# Side-chain replacements in a minibinder against a viral peptidase domain

The target was the peptidase S39 domain of the genome-linked protein precursor from Poinsettia latent virus.

Target sequence: VEGYKPFIIPQKSPKKSVIELSFSNGSHLGYATCVRLWDGSICLMTAKHCLVKEALLKGRVAGHSLPVKNFDLFLTCDEIDFSLLRGPKQWEAYLGVKGADLITSNRIGRSPVTFYNLSKDGEWLANSAQITGRHGKLCSVLSNTSPGDSGTPYYSGKNVVGIHKGTSELENYNLMIPIPNIPGLTSPDFKFE

Starting minibinder, 89 residues: MKLSARIDLDGDIKELFYDSDDPDPSKVVILLKITQPNGITNRFEIAGADNVKAFARLKIKSLSSQPPTRARREFIRFLRRALRAAEAR

The starting design sat against the target mainly through its fourth strand and first helix. Along the strand, binder T41, R43 and E45 formed backbone hydrogen bonds with target K137, E79 and T76, respectively, while binder F44 rested among target C77, P180 and I182. The helix ran from binder N51, beside target L73 and F74, to binder S62, beside target D189.

All structures and binding changes here were computed rather than measured, with each outcome reflecting how a structure prediction model rated that variant's interface. Each trial made a replacement in the current lead, the best design up to that point, and was judged against it.

Trial 1. Y18→F removed a hydroxyl from a residue on the binder's second strand that had no consistent target contact. The replacement probably left the binder holding the target slightly more tightly, according to the prediction, and the variant became the current lead. Phenylalanine made no consistent contact either. Elsewhere, binder Q66 gained a hydrogen bond to the backbone of target D189 and binder D10 left target F190, but neither clearly explained the gain.

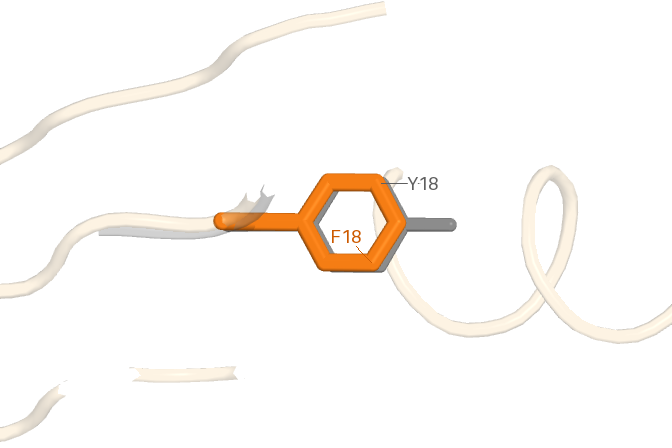
Y18→F is shown with the old side chain gray and the new one orange; target residues, blue in close-ups, are too distant to appear here. Only one of the repeated predictions is pictured each time, with dashes for its possible hydrogen bonds; the discussion ignores those that don't recur across predictions.

Trial 2. L58→S shortened a helix residue that lay against target D39, G184 and L185. Introduced into this binder, it was a large setback for predicted binding and was not kept. Serine hydrogen-bonded to D39 but reached neither of the other two residues. A small polar group apparently could not make up for the surface that leucine had covered.

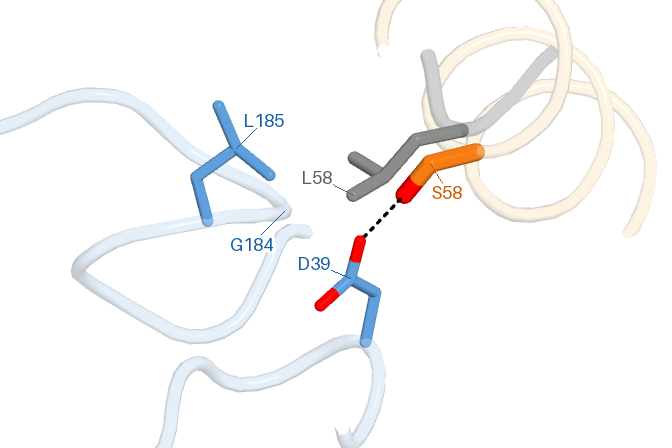
L58→S is shown with target D39, G184 and L185.

Trial 3. S62→A removed the hydroxyl from the helix residue that hydrogen-bonded to target D189. It appeared to impair modelled binding and was set aside. Alanine touched target G184 and D189 without that bond, and binder Q66 also lost its bond to the D189 backbone. A side chain both small and nonpolar may have offered this target loop too little.

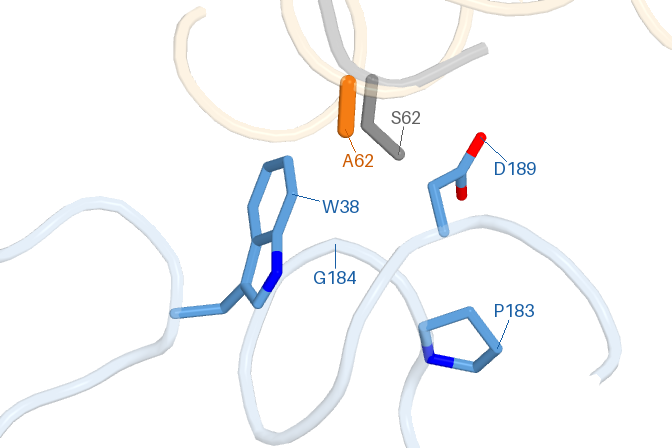
S62→A is shown with target W38, P183, G184 and D189.

Trial 4. L58→R put a long, positively charged side chain where leucine met target D39, G184 and L185. For the complex, this was predicted to be a strongly affinity-reducing change, and the current lead stood. Arginine could not be placed with confidence, so no particular contact could be blamed.

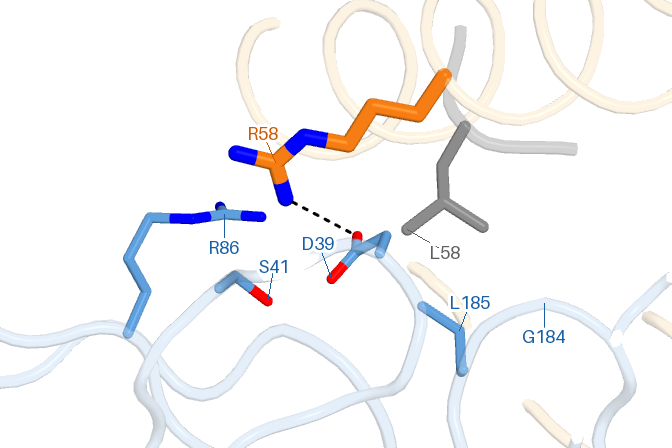
L58→R is shown with target D39, S41, R86, G184 and L185.

Trial 5. T41→M changed a fourth-strand residue whose backbone hydrogen-bonded to target K137. By prediction, the binder probably held the target about as tightly as before, and threonine stayed. Methionine kept the same bond, as might be expected of a contact made through the main chain.

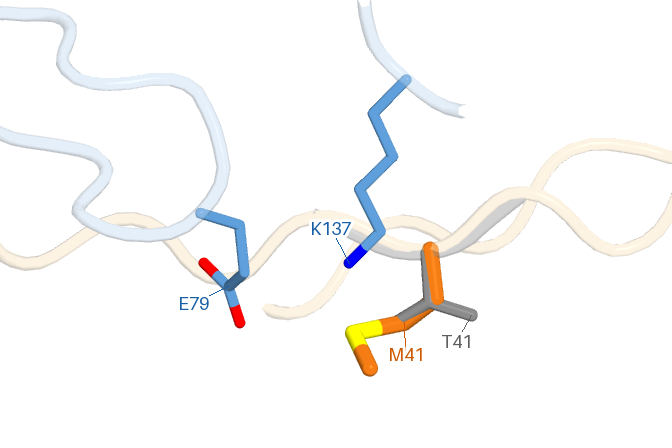
T41→M is shown with target E79 and K137.

Trial 6. E45→T removed a negative charge where the same strand paired, backbone to backbone, with target T76. In this binder it was a roughly neutral change for computed binding and was not adopted. Threonine, which suits strands well, preserved the pairing, suggesting that the glutamate side chain had contributed little.

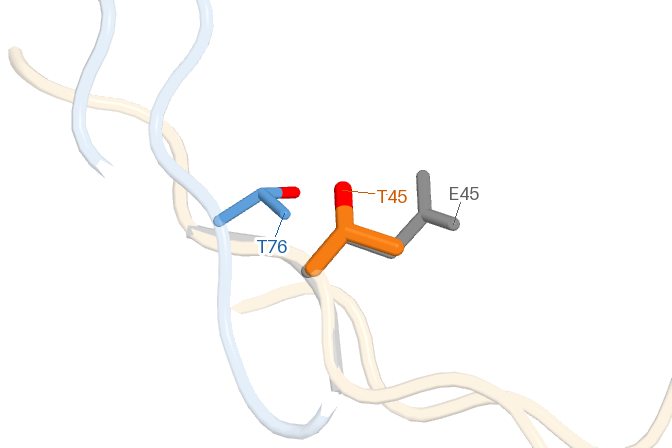
E45→T is shown with target T76.

Trial 7. N51→Y enlarged a helix residue that rested on target F74 and hydrogen-bonded to target R86 and the backbone of target L73. It appeared to impair predicted binding severely and was rejected. Tyrosine still touched F74, but both bonds vanished and the binder shifted. Binder F55 and L58 lost contacts, while binder I7 and L9 met target F190. The ring was probably too bulky for a site where a compact amide could both donate and accept hydrogen bonds.

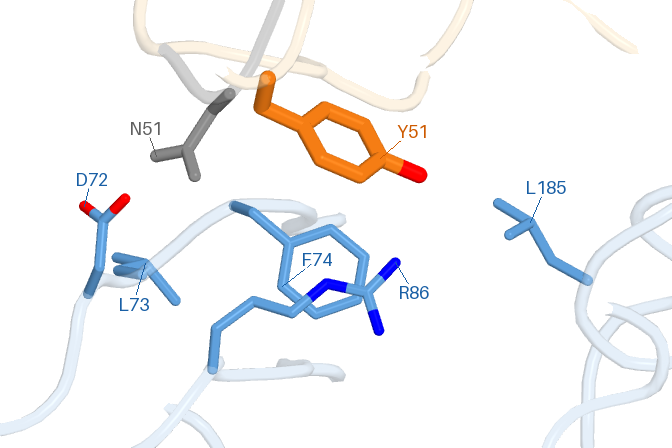
N51→Y is shown with target D72, L73, F74, R86 and L185.

Trial 8. K14→H replaced a second-strand lysine that only grazed target P183. For the modelled complex, this was an affinity-enhancing change, and the variant became the current lead. Histidine had no lasting target contact, but binder A54 now met target F74, and binder F55 and K59 met target I182. Binder L58 left target L185, and the hydrogen bonds from binder K59 to target P183 and from binder S62 to target D189 were lost. The benefit may have been indirect, arising from how the helix settled on nonpolar surface.

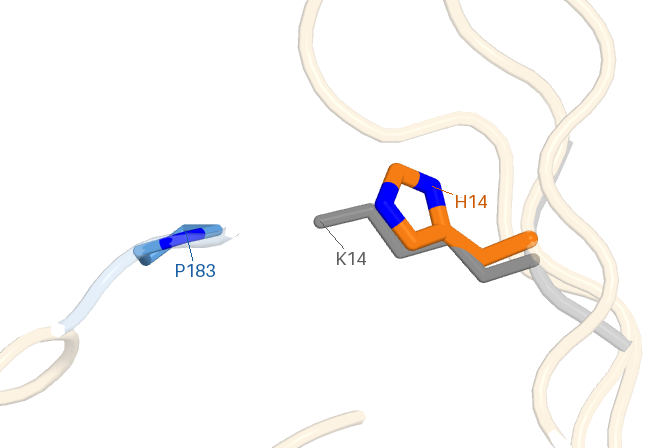
K14→H is shown with target P183.

Trial 9. S62→Y placed an aromatic ring where serine now touched target W38 and P183 and hydrogen-bonded to the backbone of target G184. Predicted binding was probably about as tight as before, so serine remained. Tyrosine lay against all three residues without the bond. Its broader surface may have compensated in a way that alanine's could not in the earlier design.

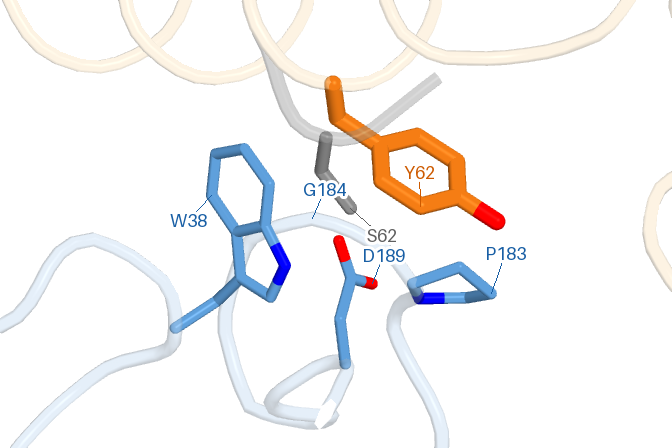
S62→Y is shown with target W38, P183, G184 and D189.

Trial 10. K59→V exchanged a helix lysine lying against target I182 and P183 for a short, branched residue. Introduced into this binder, it was an improvement for predicted binding and was carried forward. Valine touched only P183, so added contacts did not explain the result. A compact hydrocarbon may have suited this nonpolar patch better than a flexible, charged chain.

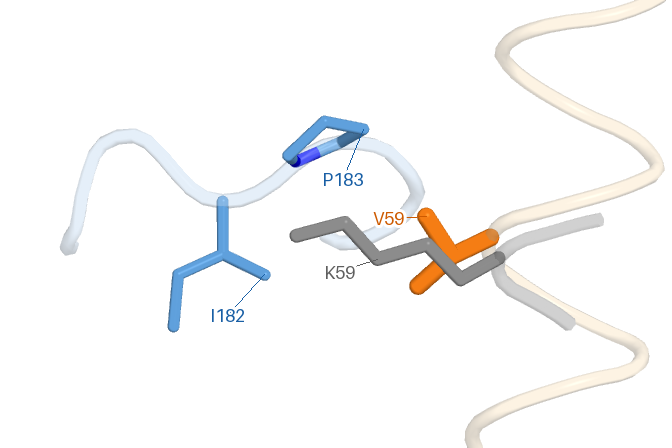
K59→V is shown with target I182 and P183.

Trial 11. L58→K introduced a positive charge where leucine now contacted target L37, D39 and G184. It appeared to have little effect on computed binding, and leucine was retained. Lysine lay along target L37, D39 and F74, formed a salt bridge with D39 and hydrogen-bonded to target S41. Its hydrocarbon stem plausibly stood in for leucine, while the polar contacts offset the cost of partly burying a charge.

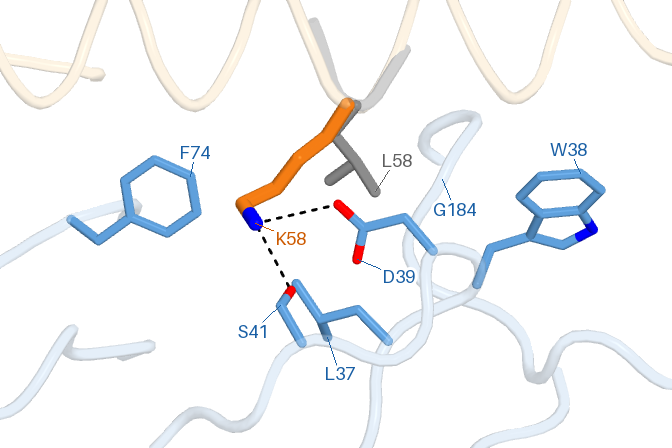
L58→K is shown with target L37, W38, D39, S41, F74 and G184.

Trial 12. L58→R was tried again, now in a binder carrying H14 and V59, with leucine touching target L37, D39 and G184. For this complex it was predicted to be an affinity-reducing change and was dropped. Like lysine, arginine bonded to target D39 and S41, but it missed L37 and brought its charge near target R86. Lost nonpolar contact and charge repulsion likely outweighed the salt bridge.

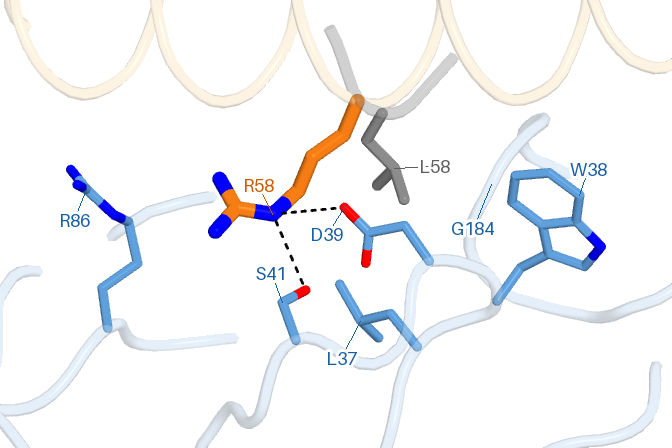
L58→R is shown with target L37, W38, D39, S41, R86 and G184.

Trial 13. D50→Q neutralized a helix residue that just brushed target R86. The replacement probably left modelled binding about as tight, and the current lead was unchanged. Glutamine also scarcely reached R86, suggesting that the aspartate's charge had been too peripheral to matter much.

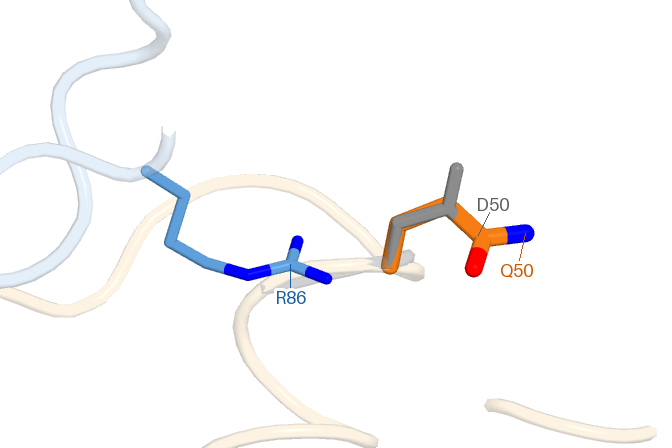
D50→Q is shown with target R86.

Trial 14. L32→V shortened a third-strand residue resting on target I182. Introduced into this binder, it was essentially neutral for predicted binding and was not retained. Valine made no steady contact, while elsewhere binder Q36 gained a hydrogen bond to target R134 and binder F55 reached target L75. The lost contact was perhaps minor, or balanced by such gains.

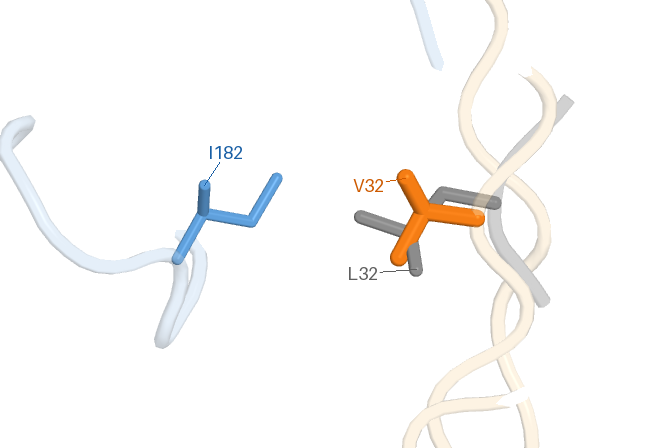
L32→V is shown with target I182.

The best design overall came from trial 10 and carried K14→H + Y18→F + K59→V. Its predicted binding was far better than that of the starting design, and its interface was modelled with confidence.

Final sequence: MKLSARIDLDGDIHELFFDSDDPDPSKVVILLKITQPNGITNRFEIAGADNVKAFARLVIKSLSSQPPTRARREFIRFLRRALRAAEAR

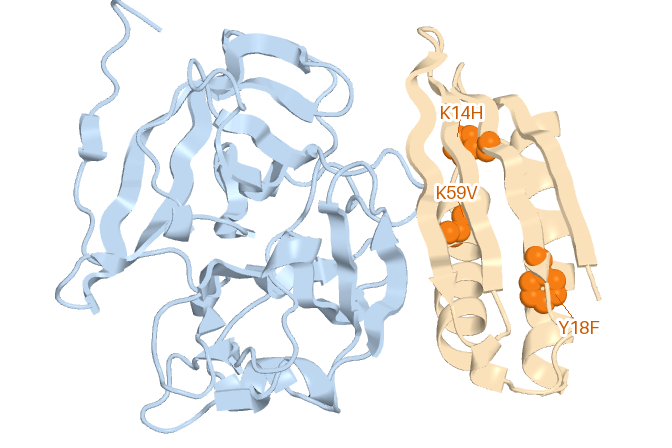
The whole final complex is shown with the target pale blue, the binder pale orange and the side chains that differ from the start as orange spheres.

The predictions favored a binder that laid a strand along target L75 to E79 and a helix across target F74 and the loop around target P183. On the strand, binder F44 and I46 supplied nonpolar contacts and binder R43 formed a salt bridge with target E79, although none of these was varied. Binder positions 41 and 45 bonded through the backbone and tolerated the replacements tried. Away from steady contact, phenylalanine at binder position 18 and histidine at 14 were preferred for unclear reasons.

On the binder's helix, the predictions favored a compact hydrogen-bonding amide at 51, a small hydrophobic residue at 59, and serine or tyrosine at 62. Position 58 did best with a side chain offering nonpolar contact, either leucine or, in the later design, lysine. They disfavored a bulky ring at 51, alanine at 62, and either serine or arginine at 58, even where these made new polar bonds.